Biochemist: The target is ribosome-binding factor A from Burkholderiales: MAKKPATDRTVRISEQIKKDVSILIQREMRDPRIGLVTIQEVQLTPDYAHAKLFFTVLGADAPTTEKVLNESAGFLRNHLFKMLRIHTVPSLHFVFDSSLEKAIELSSLIDQANSTPPVQD

The starting binder is a nanobody: QVQLQESGGGLVQAGGSLRLSCAASGRGITPLRAGWFRQAPGKEREFVATIIMSSGTTYYTDSVKGRFTISRDNAKNTVYLQMNSLKPDDTAVYYCAAYVETTDSSGLTTVDLYWGQGTQVTVSS

The predicted pose of the binder on its target:
Amino acid sequence: MAKKPATDRTVRISEQIKKDVSILIQREMRDPRIGLVTIQEVQLTPDYAHAKLFFTVLGADAPTTEKVLNESAGFLRNHLFKMLRIHTVPSLHFVFDSSLEKAIELSSLIDQANSTPPVQD
Amino acid sequence: QVQLQESGGGLVQAGGSLRLSCAASGRGITPLRAGWFRQAPGKEREFVATIIMSSGTTYYTDSVKGRFTISRDNAKNTVYLQMNSLKPDDTAVYYCAAYVETTDSSGLTTVDLYWGQGTQVTVSS
Repeated sequence: MAKKPATDRTVRISEQIKKDVSILIQREMRDPRIGLVTIQEVQLTPDYAHAKLFFTVLGADAPTTEKVLNESAGFLRNHLFKMLRIHTVPSLHFVFDSSLEKAIELSSLIDQANSTPPVQD
Repeated sequence: QVQLQESGGGLVQAGGSLRLSCAASGRGITPLRAGWFRQAPGKEREFVATIIMSSGTTYYTDSVKGRFTISRDNAKNTVYLQMNSLKPDDTAVYYCAAYVETTDSSGLTTVDLYWGQGTQVTVSS
């Protein structure tokens, strides 16, 4: 049984959210408890109401970073509204992904990080 | 091609000072957030300090507060770590890391994490 692929529009919006949120975190987050956060993947619901953002972090405690990012979700969403031209800006929910962090660290030690996410599931 | 190049490491006696530099190079680059990490022999890499390049807001691990100062020069795309009152426990390889925004000629931007190759700091008794 084959999985249904995401639409081209859903994929484009998800990649745009990944890009914009990554920039916003690096430019706008002032909380000293977060480290170097990398957004690895964004999963957007088909109605564009909710975005789940999987992240890794260096130089900070992962549960603390997850808490701070989620506490800042409204702040980030307001900035994201200015960058997207859609009527509904998704709610943001950040989830730590320790498995991807370990894979990235190993790739960096051997040659370079393997961070190619699936395209059109 | 974004590259981070560290300099300023060396051997110093306890109580002395060193200043590390990390210069980012590449076309159309804007460093956004940078930091210093260190790894002592037999230990895991640990966080030292970060700075937000636009605002200058800084954050330090507890063991270096009051002794180390991270700063930046946006005109040179360079981050510094001034290390004063050095202790033998500060001996480590120090790594620079930065999120760097790259904008191409069409206006497309990406933000990626880059690492320097490390510089040795050795503090003797």

How does it sit?

Structural biologist: Every structure and outcome here is computed, and none has been tested experimentally. Numbering runs sequentially along each chain, without an antibody scheme. In the binder's CDR1, R33 hydrogen-bonds to target Q26 and the backbone of I25 and M29. In CDR3, Y99 lies against target Q26, L36 and V37, and E101 forms a salt bridge with target R27. Framework residues F37, F47 and W115 cover the target's L36, L58 and G59 patch.

Biochemist: We compare each step with the best design so far, the reference. What about L108M in CDR3, where leucine grazes target K19?

Structural biologist: Predicted affinity is essentially unchanged, so the reference stays. Methionine also just brushes K19, apparently offering nothing extra.

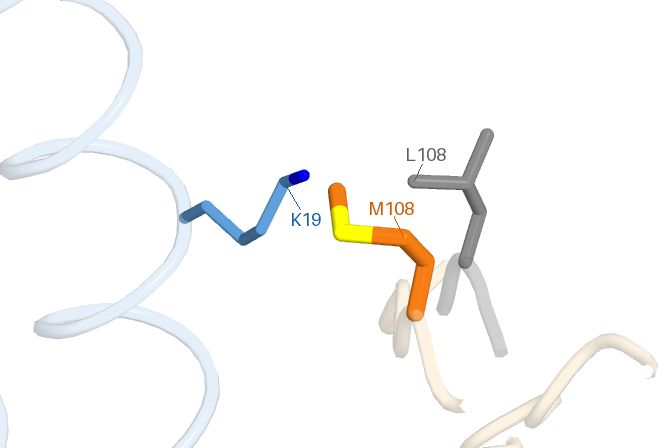
Binder replacement L108M beside target K19, with the old side chain gray, the new one orange and target residues blue. Each close-up shows one of several predicted models, with close polar atoms joined by dashes; the description keeps to bonds found in a majority of the models.

Biochemist: And E101Y, at the CDR3 glutamate paired with target R27?

Structural biologist: It ranks worse and is dropped. No reliable pose emerges, but tyrosine lacks the negative charge needed for the salt bridge, a plausible cause.

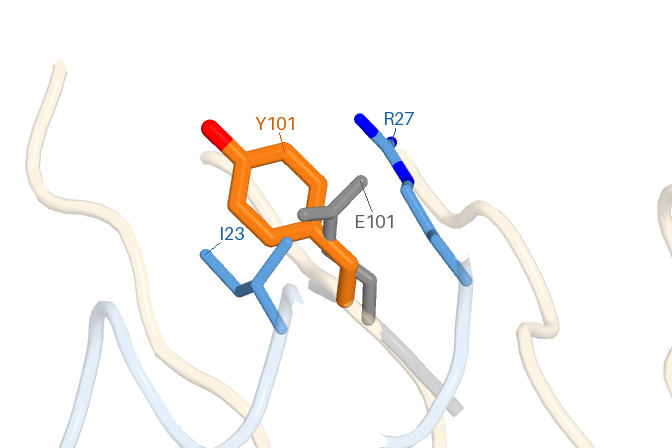
E101Y near target I23 and R27.

Biochemist: In CDR1, L32 rests against target Q26 and R27. What does L32R do?

Structural biologist: Predicted affinity increases greatly, and this becomes the reference. Arginine keeps both contacts, while binder R33 gains packing against target M29, and binder V111 against target S22 and Q26. A flexible, polar side chain may suit this polar stretch of helix. Its charge lies near the equally positive R27, though, so local contacts don't fully explain the gain.

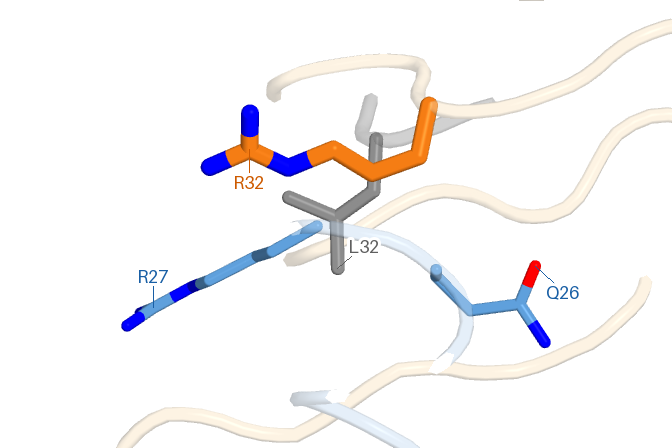
L32R with target Q26 and R27.

Biochemist: Next is S54W+E101D. S54, in CDR2, has no consistent target contact, and E101 bridges to target R27.

Structural biologist: The pair ranks far worse and is discarded, with no dependable pose. The shorter aspartate may reach R27 poorly, or tryptophan may crowd the interface; their effects can't be separated.

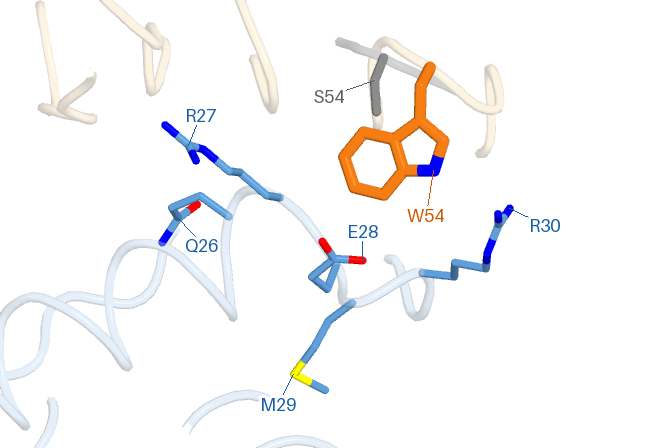
S54W beside target residues Q26 through R30.

Biochemist: What about A97N+T109Q in CDR3? In the reference, A97 skims target L36, and T109 skims target I23 and R27.

Structural biologist: By the model, this is much less likely to bind, so the reference holds. Its placement is uncertain. Larger polar side chains may fit badly beside hydrophobic L36 and I23, but either replacement could be responsible.

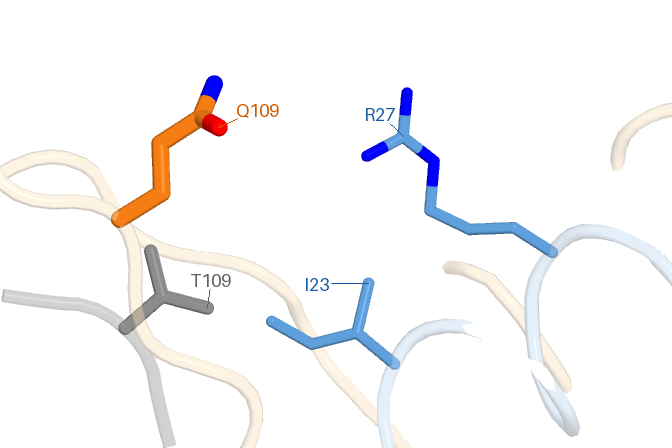
T109Q near target I23 and R27.

Biochemist: And E101Q alone, again at the partner of target R27?

Structural biologist: Predicted affinity decreases sharply, and glutamate stays. There is no trustworthy pose, but glutamine is nearly the same size without the charge, which suggests that the charge matters.

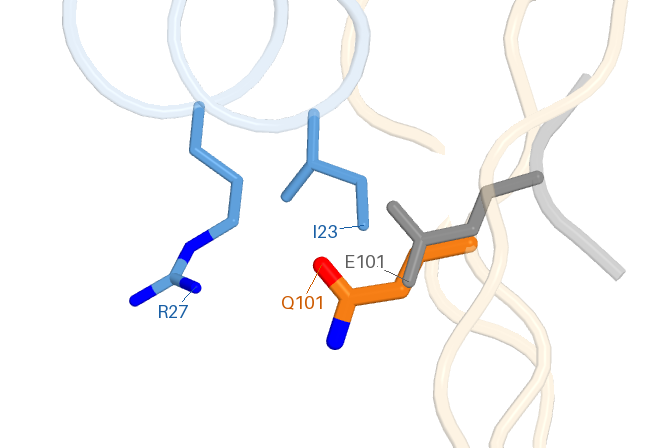
E101Q with target I23 and R27.

Biochemist: S54A changes the CDR2 serine that has no regular partner on the target. What happens?

Structural biologist: It ranks about the same and isn't adopted. Alanine makes no lasting contact either, so the hydroxyl seems unimportant.

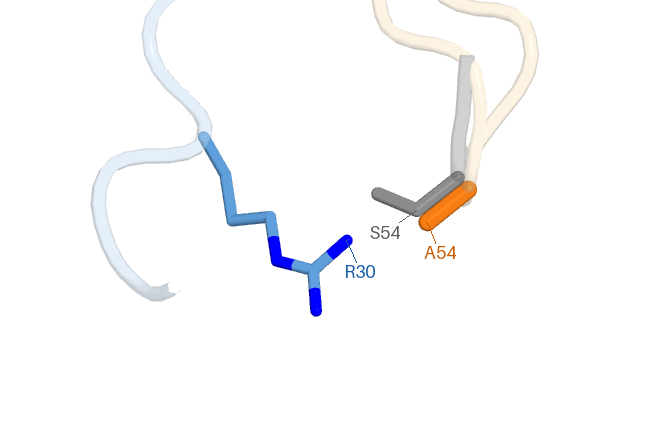
S54A near target R30.

Biochemist: How does L113I fare? That CDR3 leucine lightly touches target L36 and L58.

Structural biologist: It is expected to reduce affinity, so leucine remains. Isoleucine brushes only L58. Branching nearer the backbone may fit this hydrophobic patch less well, though such faint contacts are thin evidence.

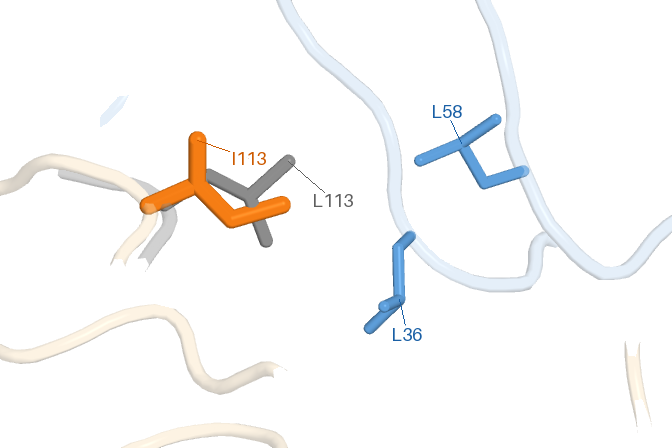
L113I with target L36 and L58.

Biochemist: Now L108Y+T109V in CDR3. L108 currently has no stable contact, and T109 grazes target I23 and R27.

Structural biologist: This ranks better, and both replacements enter the reference. Y108 lies against target K19, while V109 packs against I23 and makes a backbone hydrogen bond to K19. An aromatic ring can cover lysine's hydrocarbon stem, and valine trades a hydroxyl for a methyl beside a hydrophobic residue. Either or both may help.

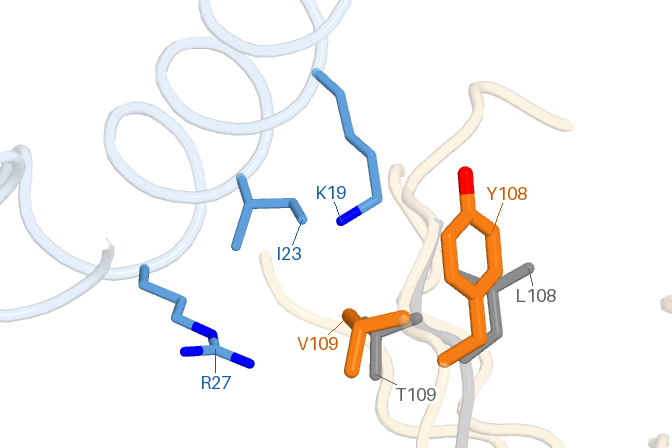
L108Y+T109V with target K19, I23 and R27.

Biochemist: Nearby, binder V111 sits against target S22, I23 and Q26. What about V111L?

Structural biologist: Predicted affinity decreases steeply, so valine is kept. Leucine touches the same residues, but binder V109 loses its packing against I23. The extra bulk probably disturbs how the loop lies along the helix.

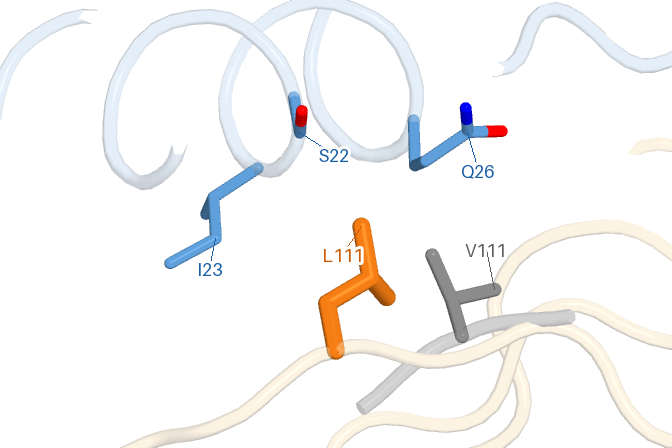
V111L with target S22, I23 and Q26.

Biochemist: And R32I? That CDR1 arginine contacts target Q26 and R27, close to R27's positive charge.

Structural biologist: It ranks far worse, and arginine stays. The pose is too uncertain to read, but removing the like charge evidently isn't enough to help. Since leucine also ranks below arginine, reach or polarity may count for more here than hydrophobicity.

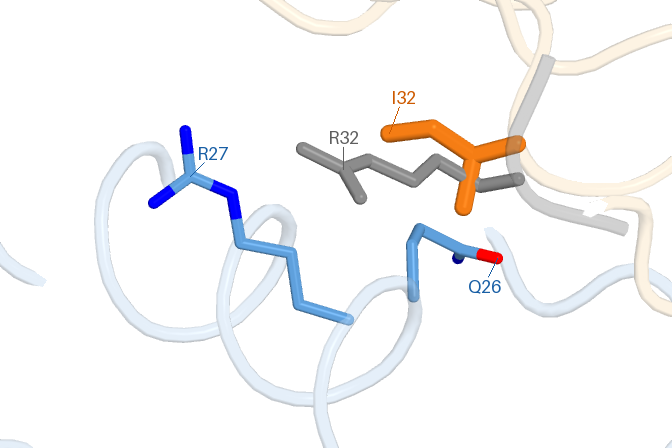
R32I beside target Q26 and R27.

Biochemist: Then R33Y+E101D. Binder R33 hydrogen-bonds to target Q26 and the I25 and M29 backbone, and leans on L36. E101 pairs with target R27.

Structural biologist: Together they are expected to reduce affinity greatly, and neither is carried forward. No convincing pose appears. Tyrosine can't reproduce arginine's spread of hydrogen bonds, but aspartate may also weaken the salt bridge, so the cause is unresolved.

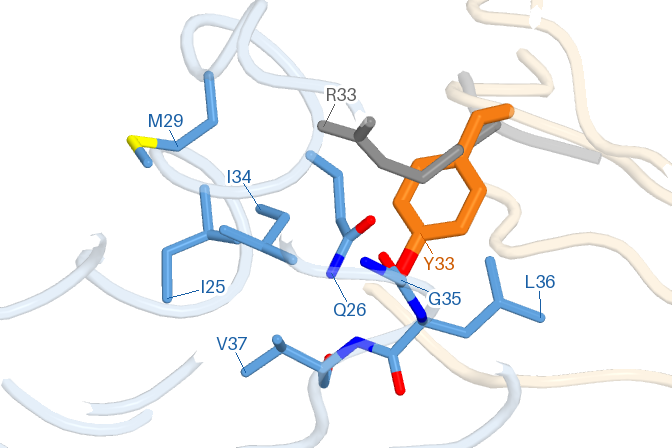
R33Y, overlaid on the earlier design's pose, with target I25, Q26, M29 and I34 through V37.

Biochemist: What about Y99N in CDR3? The tyrosine packs against target Q26, L36, V37 and T38, hydrogen-bonding to T38 and the V37 backbone.

Structural biologist: By the model, it is more likely to bind, and it becomes the reference. Asparagine keeps the V37 backbone bond and the packing with Q26 and L36, gives up T38, and hydrogen-bonds to Q26. The pose shifts. Binder R33 trades its bonds to target I25 and Q26 for one to the D31 backbone and packing against I34. Binder T50 meets target L36, and binder R32 stops packing against target R27. The smaller side chain may let the nanobody settle differently.

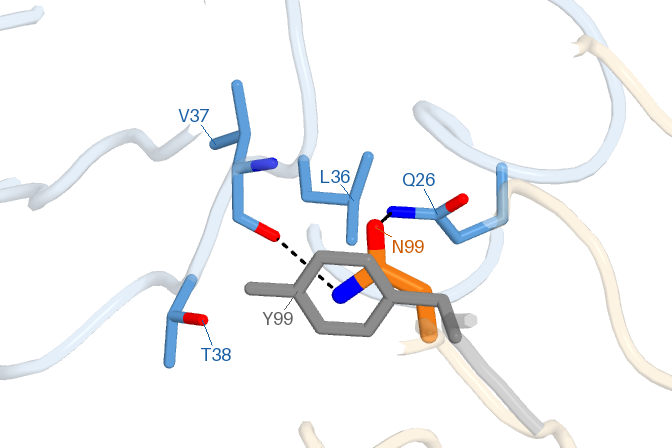
Y99N with target Q26, L36, V37 and T38.

Biochemist: And N99R, replacing that asparagine at target Q26, L36 and V37?

Structural biologist: That ranks far worse, so asparagine stays. Arginine keeps the packing and the V37 bond, but hydrogen-bonds to T38 instead of Q26. Binder R32 packs against target R27 again, and binder R33 returns to target I25 and Q26, losing D31 and L36. This resembles the tyrosine arrangement, suggesting that a large side chain prevents the shift.

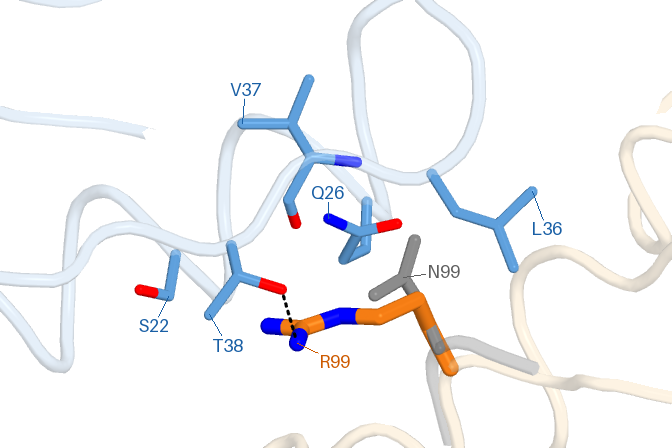
N99R with target S22, Q26, L36, V37 and T38.

Biochemist: How about T50V+L113V? T50, in CDR2, rests on target L36, and L113, in CDR3, now packs against target L58.

Structural biologist: Predicted affinity decreases, and the reference stands. V50 only grazes target P32 and L36, and V113 only grazes L36, T38 and L58, although binder Y59 gains contact with P32. Looser packing is a likely cause, but neither replacement is isolated.

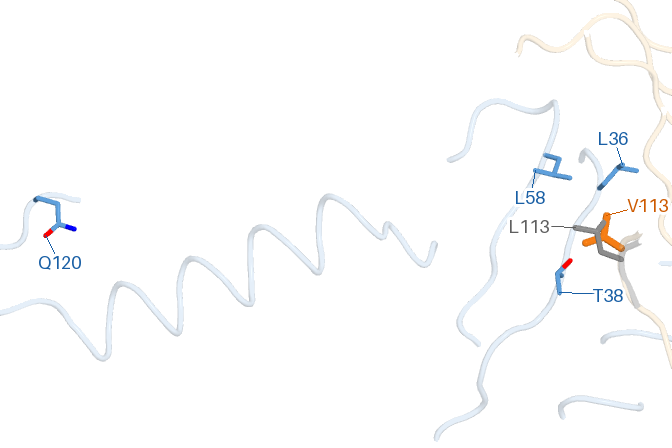
L113V near target L36, T38, L58 and Q120.

Biochemist: Which design comes out best overall?

Structural biologist: The one carrying L32R+Y99N+L108Y+T109V, which ranks far better than the start and has a confidently predicted interface: QVQLQESGGGLVQAGGSLRLSCAASGRGITPRRAGWFRQAPGKEREFVATIIMSSGTTYYTDSVKGRFTISRDNAKNTVYLQMNSLKPDDTAVYYCAANVETTDSSGYVTVDLYWGQGTQVTVSS

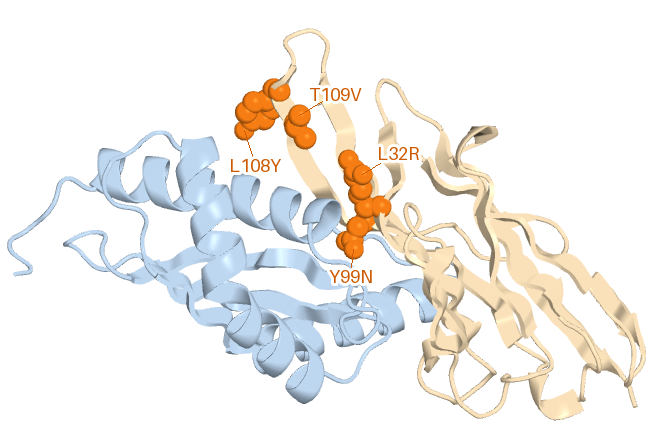
The whole final complex, with the target pale blue, the binder pale orange and side chains that differ from the start as orange spheres.

Biochemist: So what does this target want from a binder?

Structural biologist: Along the target's helix, the predictions favor glutamate at binder position 101 to pair with R27, and arginine at 32 against Q26. They also favor tyrosine at 108 and valine at 109, taken together, over target K19 and I23, with a compact valine at 111.

In the middle, they favor a small, neutral amide at 99, bonding to target Q26 and the V37 backbone. Binder R33 bonds to the backbone of target M29, D31 and I34, though no step changes it alone. The target's hydrophobic L36 and L58 are covered by binder T50, F37, L113 and W115.

The predictions argue against a neutral residue at 101, leucine or isoleucine at 32, large side chains at 99, extra bulk at 111, and branching near the backbone at 113.